# Substitutions in a nanobody designed against Cmr5

The target was Cmr5, a subunit of type III-B CRISPR complexes, from Candidatus Verstraetearchaeota; the sequence used may represent a single domain.

Target sequence: MSTYDVLRKFAPDASQIVRYVYFKSLARAEQELSPIRNKLLPLGEIGRGFFDAMKGVYVSAKERDKTSFFMKLYRHGDPKEILQMAEKFKNEAFRSTADDYERGFLICWEIMLRTLSSLKEEYPDYPLKDEQPQAAEVKTEEESFEVAPRKKSKEKEKNRSKNKDKDKDKDKD

The site was largely helical. On the target, the aromatic residues Phe69, Phe89, Phe105 and Trp109 were accompanied by charged ones, including Asp52, Lys72, Glu92 and Glu102, and by a loop bearing Asp65, Thr67 and Ser68. The binder was a nanobody (VHH), numbered sequentially along its chain rather than by an antibody scheme.

Starting nanobody: EVQLVESGGGVVQPGGSLRLSCVASRIRYSLRVIAWYRQTPGNQRDWLATISITGSTTYADSVKGRFTVSRDNAKNTVYLQMNSLRPEDTALYYCRDQMAGYWGQGTLVTVSS

This is the structural model for those sequences.
Amino acid sequence: MSTYDVLRKFAPDASQIVRYVYFKSLARAEQELSPIRNKLLPLGEIGRGFFDAMKGVYVSAKERDKTSFFMKLYRHGDPKEILQMAEKFKNEAFRSTADDYERGFLICWEIMLRTLSSLKEEYPDYPLKDEQPQAAEVKTEEESFEVAPRKKSKEKEKNRSKNKDKDKDKDKD
Amino acid sequence: EVQLVESGGGVVQPGGSLRLSCVASRIRYSLRVIAWYRQTPGNQRDWLATISITGSTTYADSVKGRFTVSRDNAKNTVYLQMNSLRPEDTALYYCRDQMAGYWGQGTLVTVSS
Repeated sequence: MSTYDVLRKFAPDASQIVRYVYFKSLARAEQELSPIRNKLLPLGEIGRGFFDAMKGVYVSAKERDKTSFFMKLYRHGDPKEILQMAEKFKNEAFRSTADDYERGFLICWEIMLRTLSSLKEEYPDYPLKDEQPQAAEVKTEEESFEVAPRKKSKEKEKNRSKNKDKDKDKDKD
Repeated sequence: EVQLVESGGGVVQPGGSLRLSCVASRIRYSLRVIAWYRQTPGNQRDWLATISITGSTTYADSVKGRFTVSRDNAKNTVYLQMNSLRPEDTALYYCRDQMAGYWGQGTLVTVSS
């Protein structure tokens, strides 16, 4: 059984993490990581590489780092270009010089990029919905001059609803 | 496992230049998206620059024209060339594998007037 065939058994898990992140179901994405890690790590370095790719997608979304690789593709990526990246990763994973870690990592990214491309074709506007002003936060504290500051810490800032109302708004990260 | 190691930080006068390096042992940078960030005490890490798989680069407005990210595939190293340094560039500088989410340990740059 080829290395690719072994990892294809985990393709549904990789696709599911992308779907959870795509539709902003981060708690479900997090809950899936431990069970799948336990199935992948016994495969050795190839399983560790595959898992690290899945975790990379989750981490990008949890940190809300819009400059990260996945988040840029998620928000603004063109589906055809995403498929070209997936094909490049597949080809590089099968080169004889790839080690097992790199092979698992690239195969998983190939799967996840194909899933992302399909989701962006079907639901192209969904990723951009988080660019609306935060509806739960009234603008009460400071004006727009307060920014994505860099914030206090990433996990505290990204959820703040920005405040633009007449009452004093709370500070945000 | 995978470790990113920055080097090249130090003390430099305003207007000076430094080149930072980011090296990893288990990653072919020609197949990764690598970015540079910086952090001042009490603040979050700010994104500065990214180099894509194709070698295309993007920059934050605060450093555009002064900083250049590049990659040497033969040495498997990503560089950040910093020119025209200013006191406000004083920070801990990190590289990051943007596909796996790994951070380096950081290298300190101090621009003293």

All structures and changes in binding described here were computed, and none was measured. Each round modified the best design so far, termed the template, and was compared with it.

## The CDR loops and the helical face

Round 1 introduced R28N/I53V. In CDR1, Arg28 had formed salt bridges with target Glu92 and Glu102, while Ile53 in CDR2 had rested against target Lys88 and Phe89. Predicted affinity was essentially unchanged, and the template was kept. The nanobody shifted, leaving Asn28 grazing target Arg95 and Glu102 and Val53 without a lasting contact. Neither original side chain appeared essential.

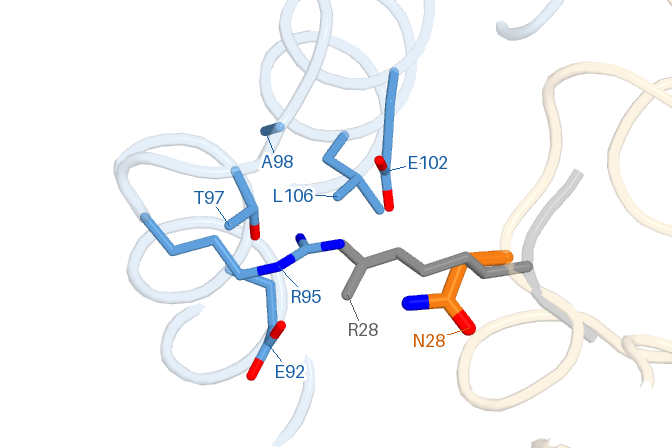
R28N near target Glu92, Arg95 and Glu102, with the old side chain in gray, the new one in orange and target residues in blue. In every panel, a dashed line is a polar contact in that particular model; some don't hold up in repeat predictions, and the text doesn't count them.

Round 2 combined R32F/A100K, replacing CDR1 and CDR3 residues that both lay against target Phe105. The variant ranked far worse, and no reliable binding mode was found. A long, charged lysine may have been hard to fit where alanine met an aromatic ring, but the two substitutions could not be separated.

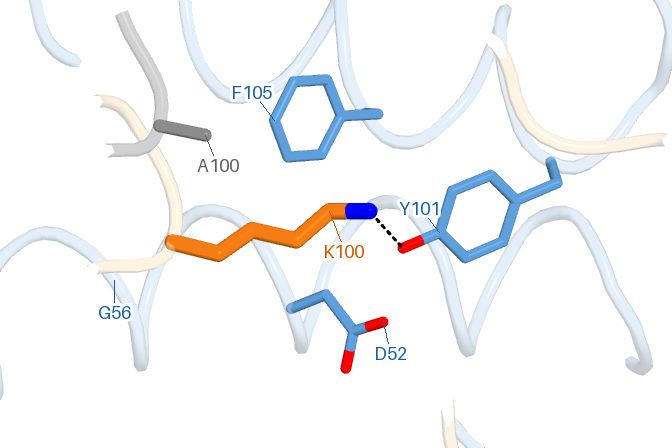
A100K with target Asp52, Gly56, Tyr101 and Phe105.

In round 3, M99R replaced the CDR3 methionine nestled among target Phe69, Phe89, Phe105 and Trp109. Predicted affinity fell sharply, and the complex could not be modelled with confidence. Burying a charged guanidinium group in this hydrophobic pocket was probably too costly.

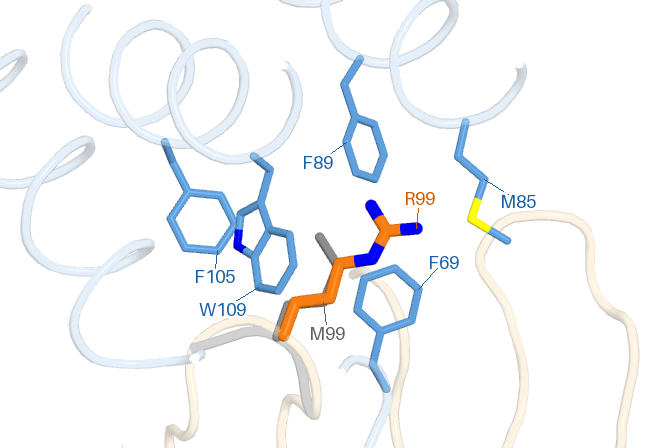
M99R, laid onto the template's pose, among target Phe69, Phe89, Phe105 and Trp109.

R28G, in round 4, removed the side chain that paired with target Glu92 and Glu102. The design ranked level with the template and was not adopted. Gly28 made no persistent contact, but the nanobody moved and its Leu31 reached target Phe89. The salt bridges may have contributed little, as is common for ion pairs exposed to water.

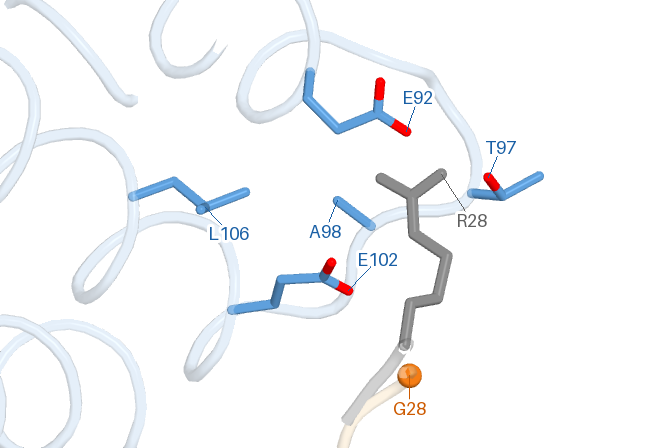
R28G beside target Glu92, Glu102 and Leu106.

Round 5 tested R26F at a CDR1 position that had no stable contact with the target. Expected binding stayed about the same, so the template stood. Although the pose changed, Phe26 also found no partner, and its ring presumably had nothing to bury against.

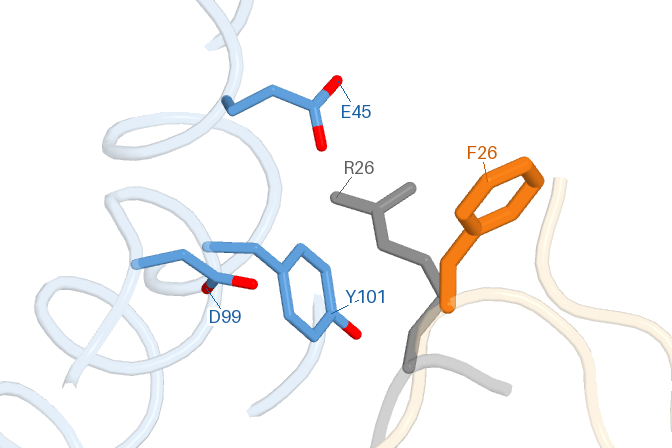
R26F near target Glu45, Asp99 and Tyr101.

Round 6 made the conservative substitution R32K, where arginine had lain against target Phe105. The ranking hardly moved, and the starting design remained the template. In a shifted pose, Lys32 paired with target Glu102 and touched Leu106, and binder Arg26 engaged target Asp99 and Tyr101. These gains may have offset the lost packing of binder Arg32 on target Phe105 and of binder Arg28 on target Glu102.

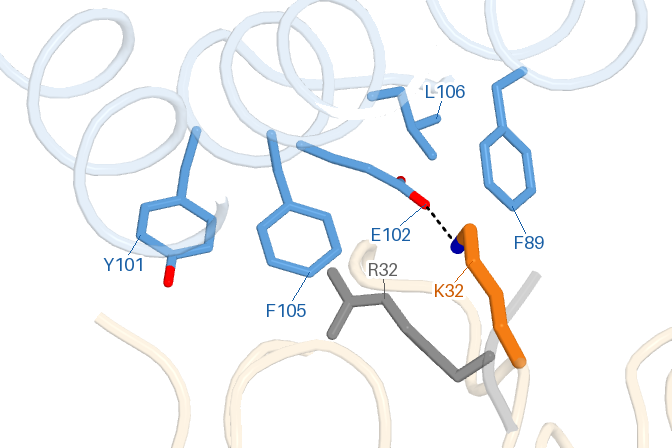
R32K with target Glu102, Phe105 and Leu106.

## CDR2 and the aromatic pocket

In round 7, T58E replaced a CDR2 threonine that only brushed target Lys72. Predicted affinity rose, and the variant became the template. Glu58 formed a salt bridge with that lysine, suggesting that a longer, negatively charged side chain could exploit a charge that threonine had left unpaired. The pose also shifted, bringing binder Arg26 near the like-charged target Arg48.

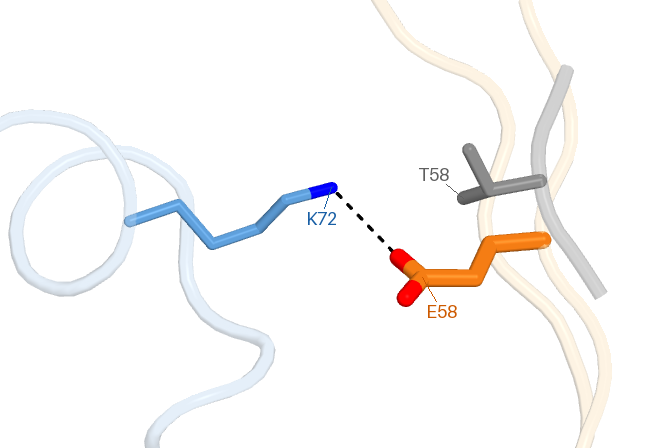
T58E and target Lys72.

M99Y, in round 8, placed an aromatic residue where methionine had contacted target Phe69, Phe89, Phe105 and Trp109. The variant was expected to be a much weaker binder and yielded no trustworthy pose. Together with M99R, this suggested that the pocket suited a flexible, nonpolar chain and accommodated neither a charge nor a rigid ring with a polar tip.

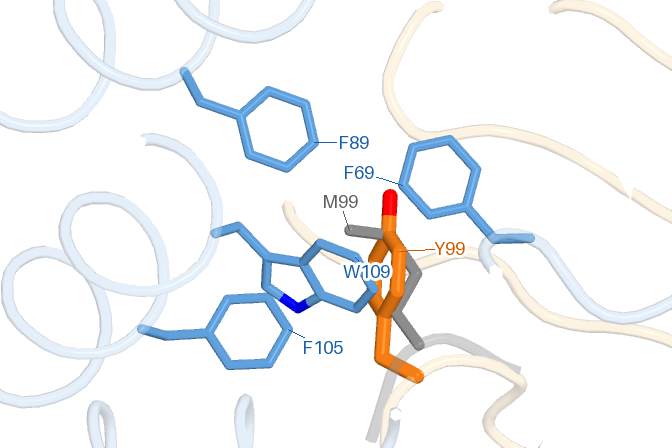
M99Y among target Phe69, Phe89, Phe105 and Trp109.

Round 9 introduced A100P at the neighboring alanine, which touched target Phe105. The design ranked worse. Pro100 still met the same ring, so the contacts did not explain the decline. Proline restricts the backbone and lacks an amide hydrogen, either of which might have disturbed CDR3 next to binder Met99.

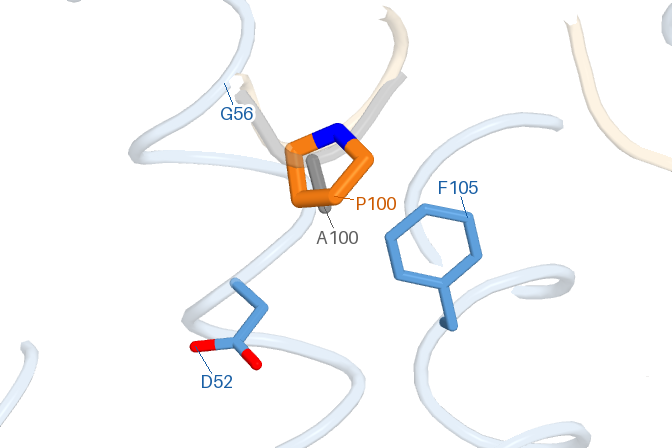
A100P near target Asp52, Gly56 and Phe105, with the old binder laid onto the new pose.

## CDR1 and the acidic residues around Phe105

Round 10 repeated R32K on the template carrying Glu58, again replacing the arginine against target Phe105. This time predicted affinity fell. Lys32 reached target Glu102 and Leu106 as before, but in the shifted pose binder Arg28 lost its salt bridge to target Glu102 and binder Leu31 left target Glu92. The compensating gains of round 6 did not recur, so tolerance of lysine seemed to depend on the surrounding design.

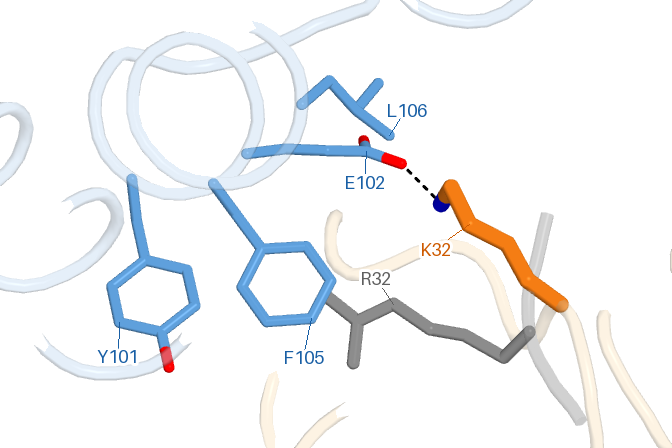
R32K alongside target Tyr101, Glu102, Phe105 and Leu106.

Round 11 paired R26K/Y102S. In this template, Arg26 formed salt bridges with target Glu45 and Asp99 while lying near Arg48, and Tyr102 of CDR3 packed against and hydrogen-bonded to target Asp52. No appreciable change in affinity was predicted, and the pair was set aside. Lys26 only skimmed target Asp99, and Ser102 made no lasting contact. Both original residues seemed dispensable, although opposing effects could not be excluded.

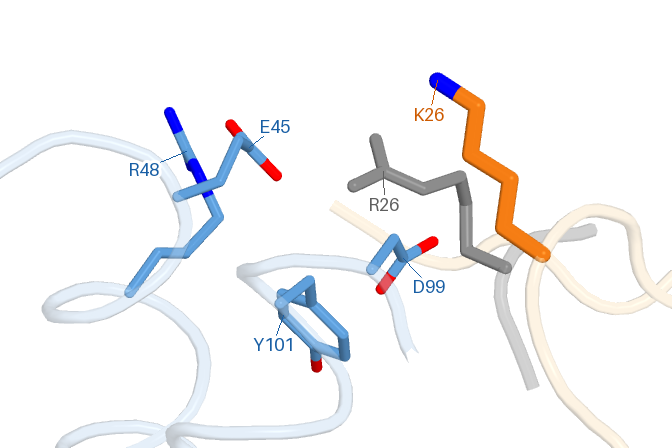
R26K near target Glu45, Arg48 and Asp99.

In round 12, R32P put proline in place of the arginine resting on target Phe105. A weaker binder was expected. Pro32 did not engage the target, and binder Arg28 again lost its salt bridge to target Glu102. Proline was probably too short to cover the aromatic ring and may also have reshaped CDR1.

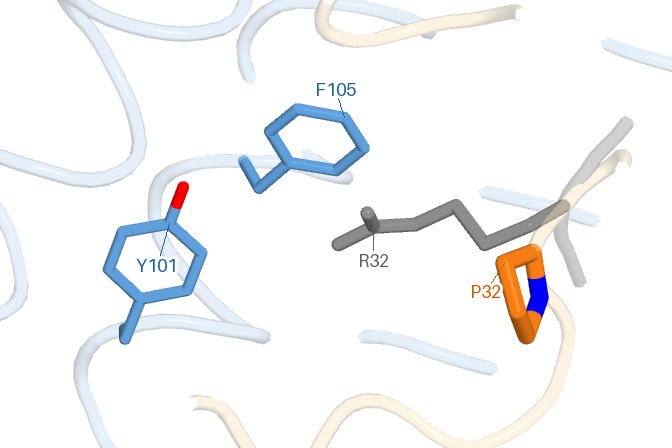
R32P with target Tyr101 and Phe105.

R26N/I53V, in round 13, altered the arginine paired with target Glu45 and Asp99 and the isoleucine against target Lys88 and Phe89. The variant ranked about the same and was not carried forward. Asn26 had no stable partner, whereas Val53 still touched target Phe89. The attractions available to binder Arg26 may have been partly cancelled by repulsion from target Arg48.

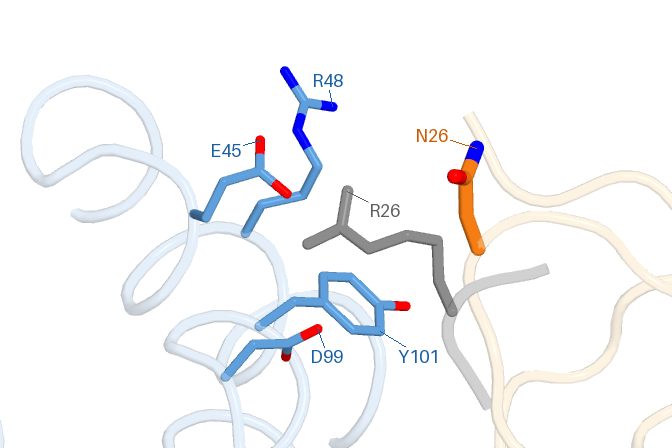
R26N near target Glu45, Arg48 and Asp99.

Round 14 tested R32G, deleting the side chain that covered target Phe105. Predicted affinity dropped steeply. Gly32 made no sustained contact, and new packing between binder Ile27 and target Tyr101 evidently did not compensate. Lysine, proline and glycine had all given up the Phe105 contact. Glycine may have fared worst because it offered no substitute interaction and also loosened the loop.

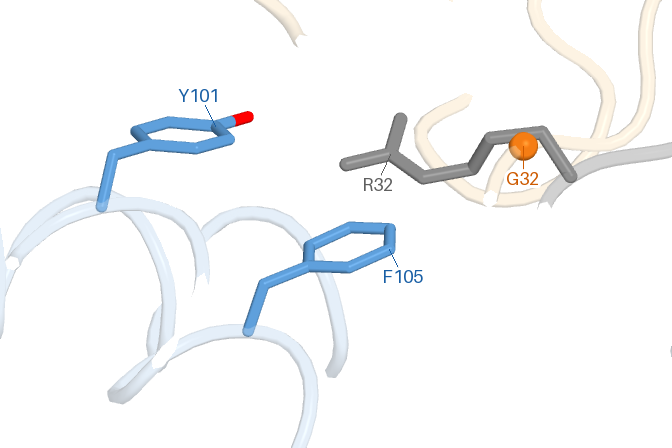
R32G with target Tyr101 and Phe105.

## The interface margins and the Thr67 loop

Round 15 combined Y29S/G101L, in CDR1 and CDR3 respectively, where neither original residue held a stable contact with the target. The variant was expected to be a stronger binder and became the template. Ser29 remained unengaged, while Leu101 settled onto target Gly56, Val59 and Ser60. Elsewhere, binder Ile27 met target Tyr101, and binder Tyr37 and Gln98 gained hydrogen bonds to target Thr67 and the Phe69 backbone, respectively. Leucine covering a helical patch of small side chains offered a plausible explanation, but neither substitution was tested alone.

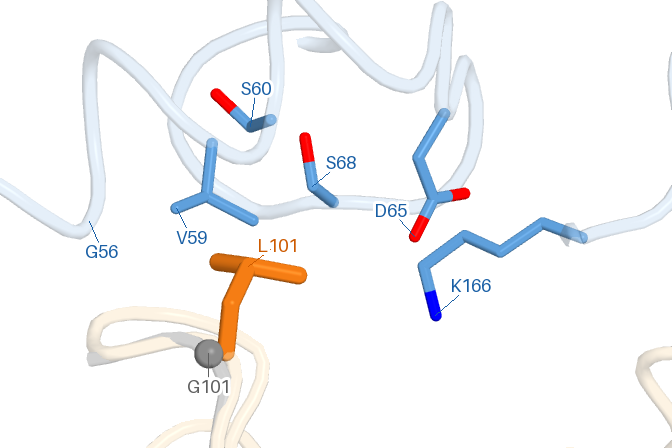
G101L with target Gly56, Val59 and Ser60, the old binder being laid onto the new pose.

In round 16, R28V replaced the arginine bridging target Glu92 and Glu102. Predicted affinity held roughly steady, and the template was retained. Val28 only grazed target Glu102. As the pose adjusted, the backbone of binder Ser29 hydrogen-bonded to that glutamate and binder Leu31 reached target Phe89, while binder Ile27 left target Tyr101. Such rearrangement may explain why position 28 tolerated very different residues.

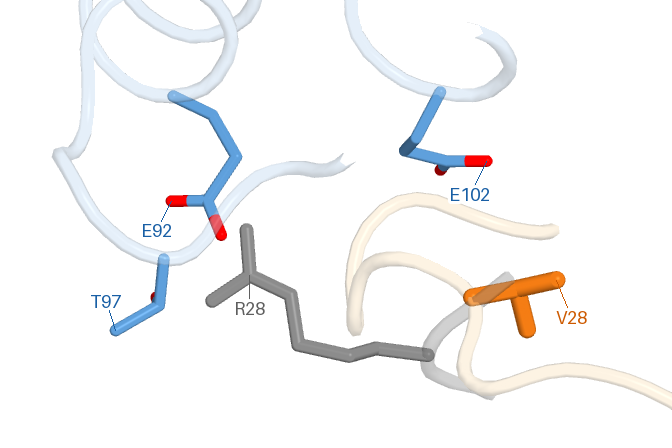
R28V beside target Glu92, Thr97 and Glu102.

Round 17 shortened a CDR3 side chain with Q98N. Gln98 had hydrogen-bonded to both the side chain and backbone of target Thr67, rested on target Ser68 and made a main-chain hydrogen bond with target Phe69. The variant ranked better and was adopted as the template. Asn98 kept these interactions except the bond to the Thr67 side chain. Binder Tyr37 lost its hydrogen bond to target Asp65, binder Arg96 its salt bridge to target Glu63, and binder Tyr102 its packing on target Asp52. The contacts therefore did not account for the gain, though a shorter amide might have fitted the loop with less strain.

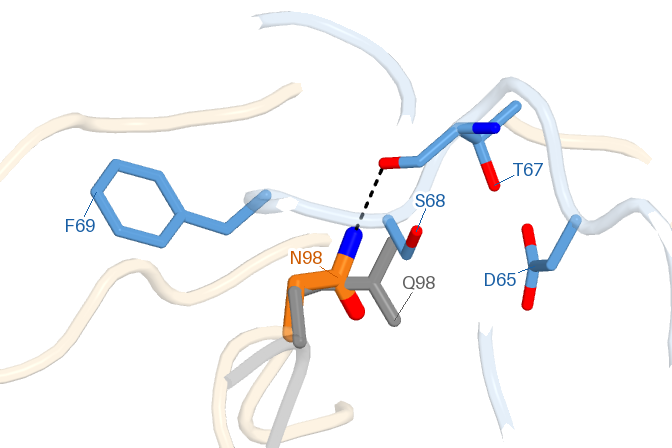
Q98N against target Asp65, Thr67, Ser68 and Phe69.

V33M, in round 18, lengthened a CDR1 residue that touched target Phe69. The ranking was much the same, and the substitution was not kept. Met33 extended to target Lys72 while retaining Phe69, and binder Ile27 and Arg28 gained contacts. Binder Arg32, however, came away from target Phe105, so gains and losses may have balanced.

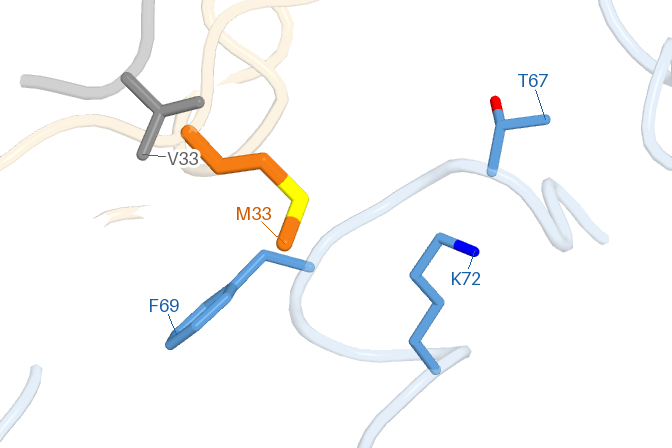
V33M with target Thr67, Phe69 and Lys72.

## The resulting interface

The best design overall came from round 17 and carried Y29S/T58E/Q98N/G101L. It ranked far better than the starting nanobody, and its interface was modelled with confidence.

Final nanobody: EVQLVESGGGVVQPGGSLRLSCVASRIRSSLRVIAWYRQTPGNQRDWLATISITGSTEYADSVKGRFTVSRDNAKNTVYLQMNSLRPEDTALYYCRDNMALYWGQGTLVTVSS

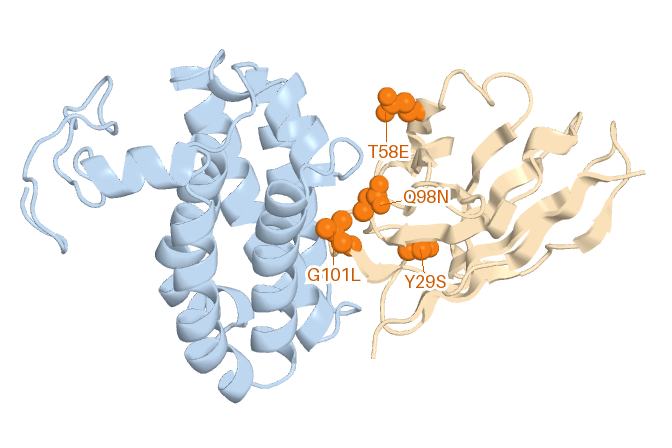
The whole final complex, with the target in pale blue, the nanobody in pale orange and side chains that differ from the start as orange spheres.

The predictions favored a binder anchored on the target's aromatic cluster. They preferred flexible, nonpolar methionine at binder position 99, among target Phe69, Phe89, Phe105 and Trp109, with a small alanine at 100 and a long arginine at 32 against target Phe105. Around this core they favored glutamate at binder position 58 opposite target Lys72, and a short amide at 98 bonded to the backbone of the target's Thr67 loop. Leucine at binder position 101, over target Val59 and Ser60, was also favored, though only in combination with Ser29.

Binder positions 26 and 28 were permissive despite their salt bridges, and the substitutions tried at 33, 53 and 102 made little difference, the latter two only in pairs. The predictions argued against arginine or tyrosine at binder position 99, proline at 100, and replacing Arg32, especially with glycine or proline.